# Editing a nanobody against a bacterial reverse transcriptase

The starting design is a 113-residue nanobody that rests all three of its binding loops (CDRs) on an RNA-directed DNA polymerase from Bacteroidota.

Target sequence: MIAIVVAARNLSDACKKVVRNKGSAGIDGMATRELKTFIDAHRSKVVHQLISKNYRSQAIKGVEIPKSNGKTRLLGVPTVVDRWFQQAVSQQLVIHFELDFESESYGFRPRKNLQLAVLKSQGYINDGYQDLIERDLKSFFDEVQHYKLLQLIYNKVKCRTTLWLIRKWLRAPIVKNGRFCKRRKGLPQGSPLSPLLSNIMLDQLDKHLKSRGFRFIRYADDFSIYAKSKAAARAIGNEVYLFLKDKLDLPINPSKEWYPQTFYIQGVGL

Starting nanobody: DVQLVESGGGLVQPGGSLRLSCAASESIAGTMFMAWYRQGPGEQRELVAVITSSGHTSYADSVKGRFTISRDNAKNMVYLLMSNLRPEDTAVYYCNRLNRDPWGQGTQVTVSS

Numbering runs sequentially along each chain, with no antibody scheme. In CDR1, Met32 lies across the target's strands, while Phe33 meets a helix bearing target Leu114 and Val118. CDR2 hydrogen-bonds to the target's acidic Asp136, Asp221 and Asp222, and CDR3 reaches from the helix to target Gln266.

All structures and binding outcomes here are a model's predictions, not measurements. Each trial edits the working design, the best so far.

## 1. What do Phe33Tyr and Ser54Phe do together?

The modelled interface deteriorates sharply. Phe33 originally touches hydrophobic target residues, and Ser54 hydrogen-bonds to target Asp221 and Asp222. With both enlarged, the model cannot place the binder reliably, and neither edit can be singled out.

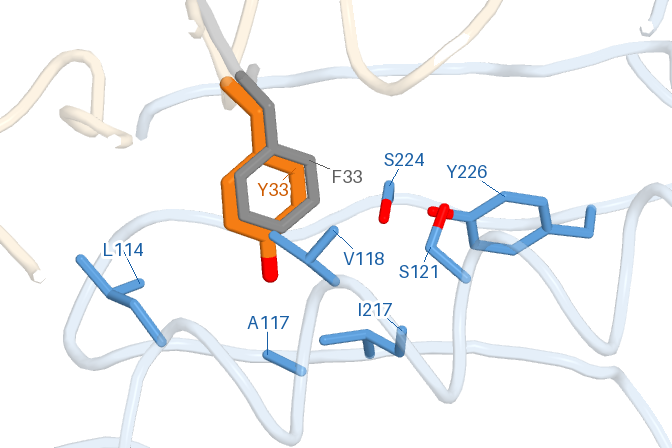
Phe33Tyr near target Leu114, Val118 and Ile217, with the old side chain gray, the new one orange and target residues blue. These views use one predicted model apiece and draw its polar contacts as dashes; the text goes by what most predictions agree on, which may be fewer bonds.

## 2. How does Ser54Tyr fare alone?

The binder is far less likely to bind, by the model. Tyrosine keeps a hydrogen bond to target Asp221 but not Asp222, and the pose shifts, separating binder Met32 from target Glu134. The ring probably needs more room than this site offers.

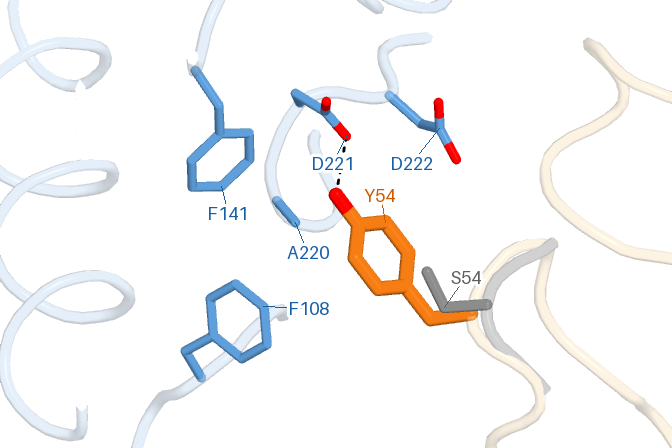
Ser54Tyr near target Phe108, Asp221 and Asp222, with the old binder laid onto the new pose.

## 3. What comes of Leu98Asn?

The modelled interface improves, and Asn98 joins the working design. This CDR3 residue trades hydrophobic contact with target Val118 for a hydrogen bond to Ser121 on the same helix. Either the new bond or the removal of leucine's particular shape could be responsible.

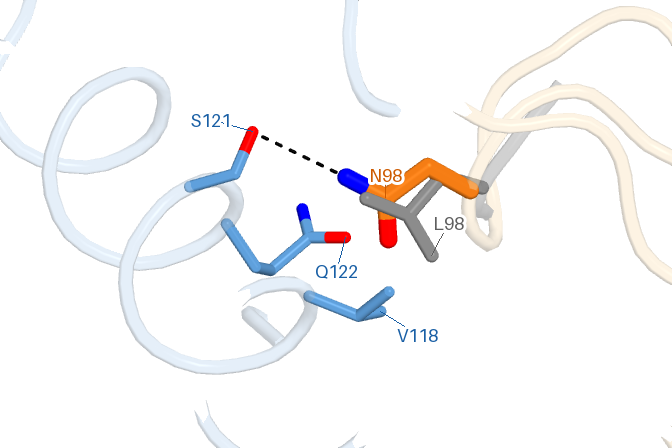
Leu98Asn beside target Val118, Ser121 and Gln122.

## 4. How does the target take Phe33Arg?

By the model, binding becomes much less likely. Phe33 lies against target Leu114, Ala117, Val118 and Ser121, whereas the arginine variant finds no dependable pose. A charged, flexible side chain seems a poor match for this largely nonpolar surface.

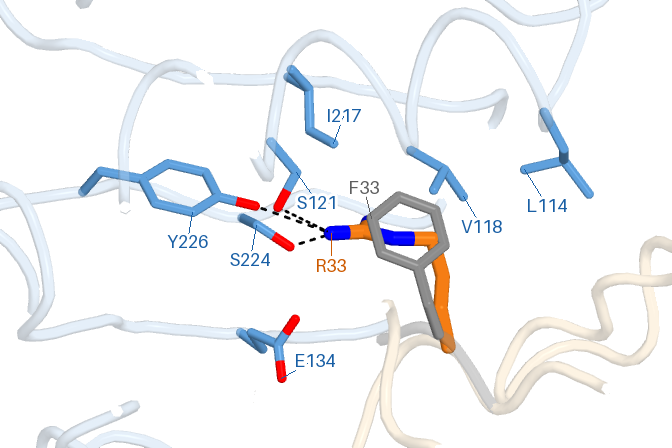
Phe33Arg near target Leu114, Val118 and Ser121.

## 5. What about Gly30Ser with Phe33Pro?

The modelled interface deteriorates badly, and the binder's placement becomes uncertain. Gly30 only grazes target Glu134, so losing the Phe33 ring from the helix is the likelier cause, though either edit could reshape CDR1.

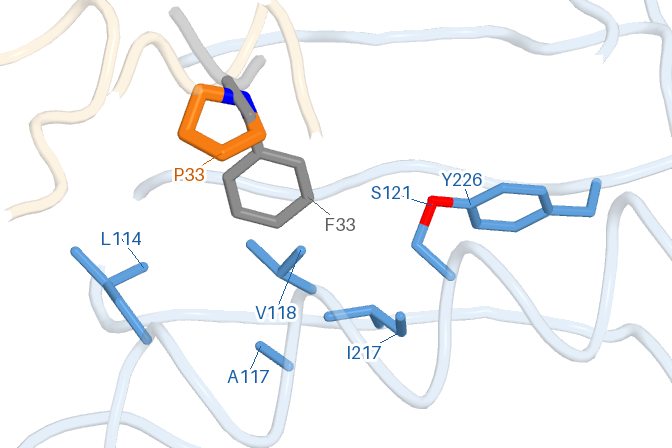
Phe33Pro facing target Leu114, Ala117 and Val118.

## 6. What happens with Gly30Arg and Ser54Arg?

This pair is less likely to bind, by the model. Arg54 forms a salt bridge with target Asp221, but serine's hydrogen bonds disappear, as does the one from binder His56 to that aspartate. Arg30 also lands near the target's like-charged Arg135. These costs may outweigh the bridge.

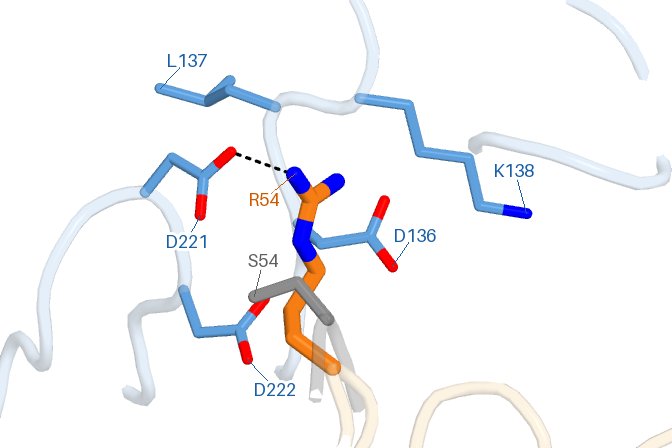
Ser54Arg among target Asp136, Asp221 and Asp222.

## 7. What does Met32Val change?

The modelled interface deteriorates. Valine touches target Glu134, Arg135 and Asp222, but loses the backbone hydrogen bond to Glu134 and contact with target Tyr219, Phe223 and Ser224. It appears too short to span the strands as methionine does.

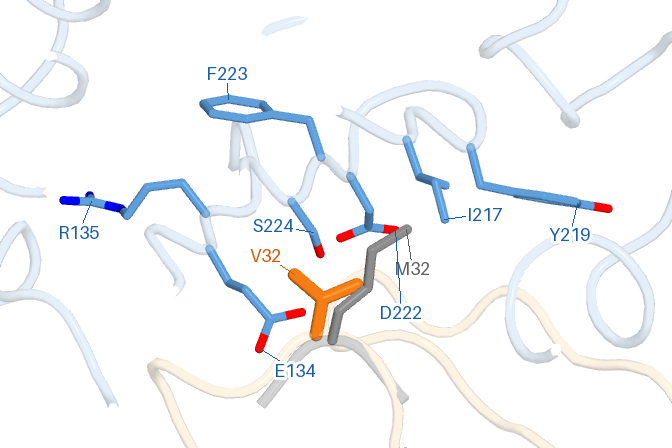
Met32Val with target Glu134, Tyr219 and Phe223.

## 8. Where does Asn98Val lead?

The modelled interface holds about steady, and Asn98 stays. Valine gives up the hydrogen bond to target Ser121 and rests on Val118 of the helix, as leucine did. That bond alone therefore seems unlikely to explain the gain in trial 3.

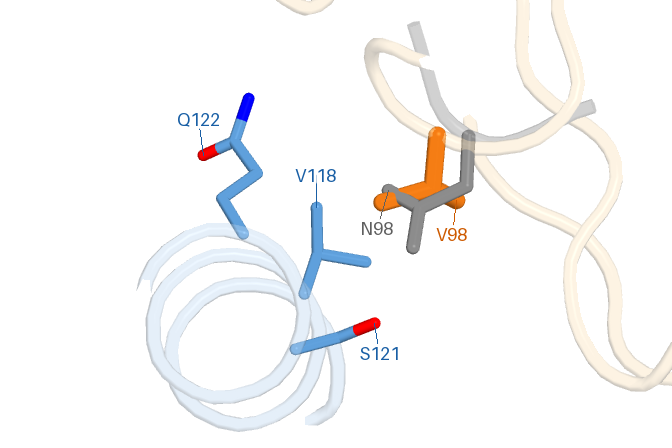
Asn98Val beside target Val118 and Ser121.

## 9. How do Phe33Trp and Ser53Val fare?

Together they make binding far less likely, by the model. Tryptophan stays on the target helix, valine keeps serine's contact with target Asp136, and binder Met32 loses target Tyr219. Such modest changes hardly explain the drop, though ring bulk or a nonpolar valine among aspartates might contribute.

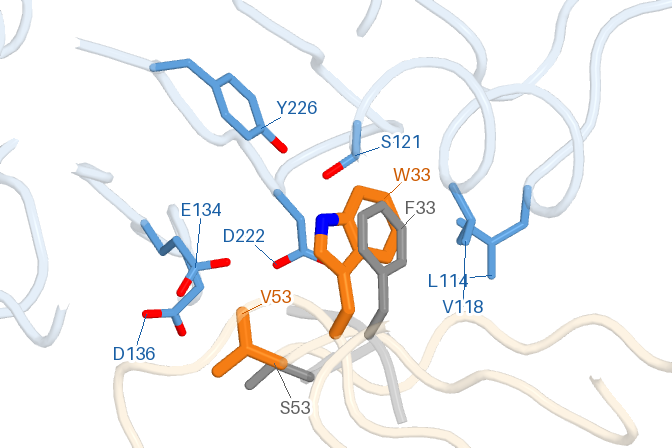
Phe33Trp and Ser53Val with target Leu114, Val118, Asp136 and Asp222.

## 10. What follows from His56Tyr and Asn99Pro?

The modelled interface improves, and both edits carry forward. In CDR2, Tyr56 preserves histidine's hydrogen bond to target Asp221 while extending its packing to target Phe108 and Asp222. Pro99 settles against target Gln122, which asparagine only brushed, and may stiffen CDR3. Either edit could supply the gain.

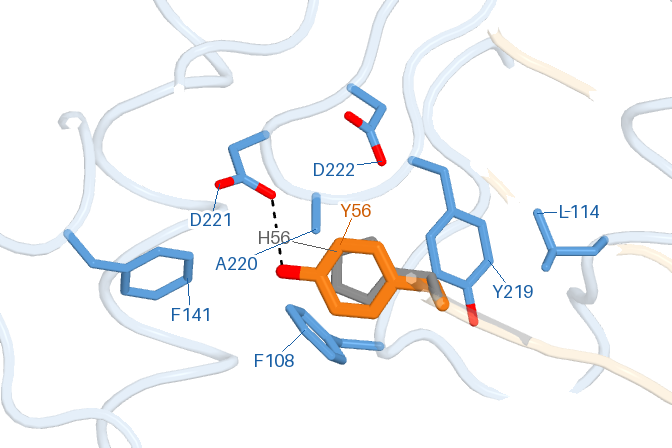
His56Tyr near target Phe108, Tyr219 and Asp221.

## 11. What is the effect of Met32Phe with Arg100Phe?

By the model, the binder is less likely to bind. Phe32 gains target Glu134 and Ile217 as packing partners but loses Ser224, and neighbouring binder Phe33 leaves target Leu114. Phe100 lacks arginine's hydrogen bond to target Asn126. A rigid ring may disturb CDR1, but the two effects cannot be separated.

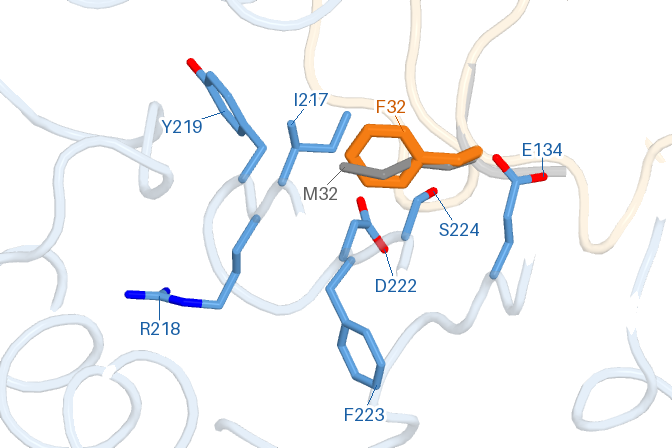
Met32Phe against target Glu134, Ile217 and Ser224.

## 12. How does Asn98His compare?

Binding is about as likely as before, by the model, so Asn98 remains. Histidine keeps contact with target Ile125 without bonding to target Ser121, again suggesting that this bond is dispensable.

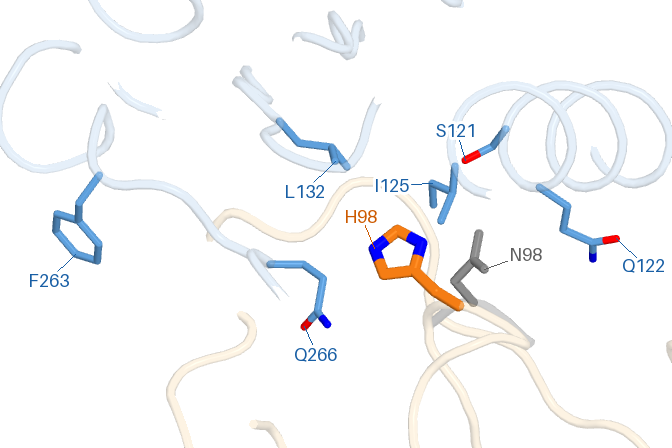
Asn98His near target Ser121, Ile125 and Phe263.

## 13. What do Ser58Asp and Arg100Gly do?

The binder is more likely to bind, by the model, and both edits enter the working design. Asp58 keeps serine's hydrogen bond to target Gln115 and adds one to the backbone of target Leu114. Aspartate often suits the start of a helix like this one. Gly100 sheds arginine's contacts with target Gln122, Ile125 and Asn126, perhaps letting CDR3 relax. Neither edit is tested alone.

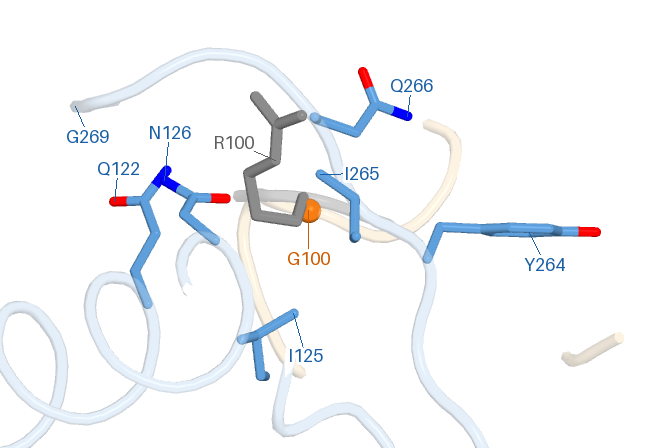
Arg100Gly near target Ile125, Asn126 and Gln266.

## 14. What comes of Ser54Asn with Arg97Ile?

The modelled interface deteriorates. Asn54 hydrogen-bonds to target Asp221 and Asp222 but loses serine's backbone bond to target Arg73. In CDR3, Ile97 still touches target Phe263 but cannot replace arginine's hydrogen bonds to target Gln261 and Thr262. Either loss might matter.

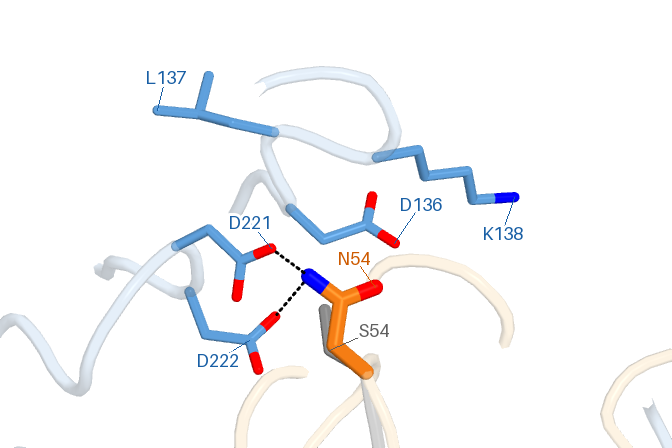
Ser54Asn among target Asp136, Asp221 and Asp222.

## 15. What about Ser53Gly and Tyr59His?

The modelled interface is essentially unchanged, and neither edit is kept. Gly53 loses serine's hydrogen bond to target Asp222 with no evident net cost. His59 bonds to target Gln115 through its backbone, as tyrosine does, which may explain why that swap is tolerated.

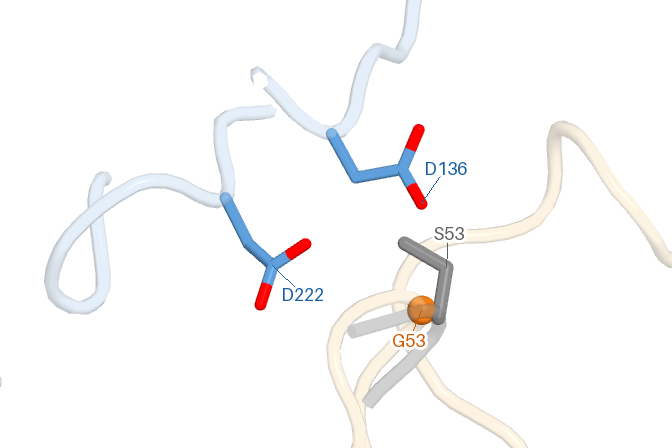
Ser53Gly beside target Asp136 and Asp222.

## 16. How does Gly30Trp fare?

By the model, the chance of binding barely moves, and Gly30 stays. Tryptophan reaches target Arg135, Asp136 and Lys138, while binder Met32 loses its packing against target Glu134. Covering such charged residues with a ring may offer little reward.

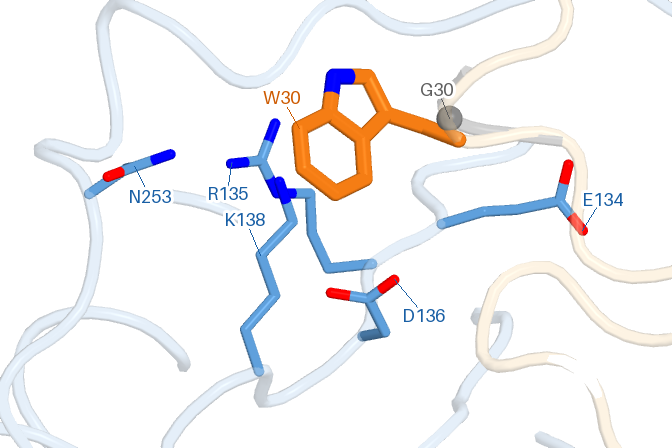
Gly30Trp near target Arg135, Asp136 and Lys138.

## 17. What happens with Gly100Leu?

The modelled interface stays roughly level, so the working design keeps glycine. Leucine adds contact with target Ile125 and Gln130, but binder Asp1 and Arg97 lose hydrogen bonds to target Tyr264 and Gln261, respectively. The gains and losses plausibly cancel.

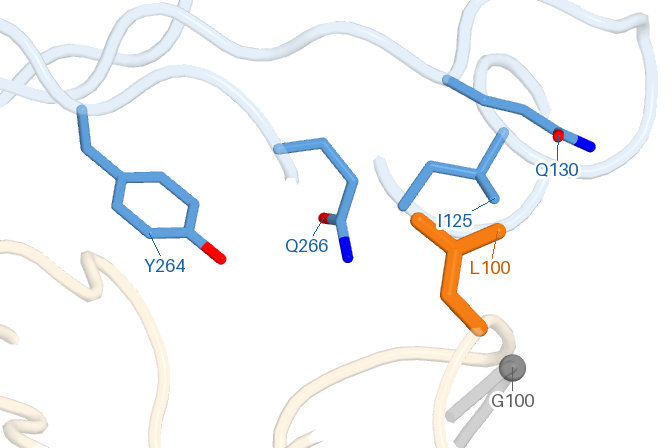
Gly100Leu near target Ile125, Gln130 and Tyr264.

## What this target wants from a binder

The best design comes from trial 13 and carries His56Tyr, Ser58Asp, Leu98Asn, Asn99Pro and Arg100Gly. By the model, it is far more likely to bind than the starting nanobody, and its interface is predicted with confidence.

Final nanobody: DVQLVESGGGLVQPGGSLRLSCAASESIAGTMFMAWYRQGPGEQRELVAVITSSGYTDYADSVKGRFTISRDNAKNMVYLLMSNLRPEDTAVYYCNRNPGDPWGQGTQVTVSS

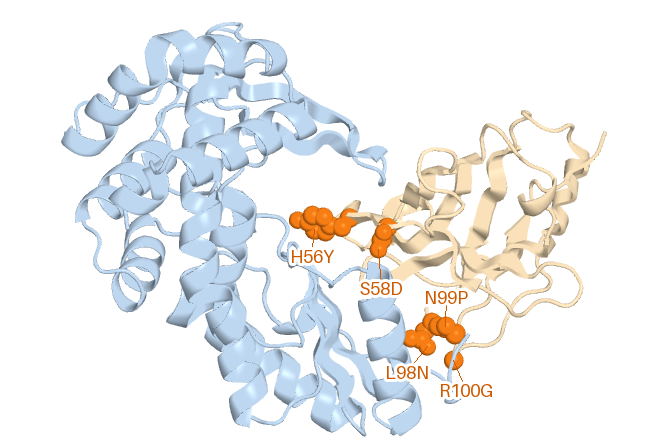
The final complex, with the target pale blue, the binder pale orange and side chains that differ from the start as orange spheres.

In CDR1, the predictions favor flexible, hydrophobic Met32 across the target's strands and Phe33 against its helix. In CDR2, they favor small, polar Ser54 beside the target's aspartates, aromatic Tyr56 reaching target Phe108 and Asp221, and Asp58 at the start of the helix. In CDR3, they favor Pro99 and a hydrogen-bonding Arg97, with glycine or leucine at 100. The evidence for Tyr56, Asp58, Arg97 and Pro99 comes only from paired edits.

At binder position 98, asparagine, valine and histidine fare alike, while leucine does less well. Positions 30, 53 and 59 each tolerate some change.

The predictions argue against replacing Met32 or Phe33 and against enlarging Ser54: every such design fares worse, although only Met32Val, Phe33Arg and Ser54Tyr are tested alone. On this target, a side chain that fits appears to count for more than one that simply adds contacts.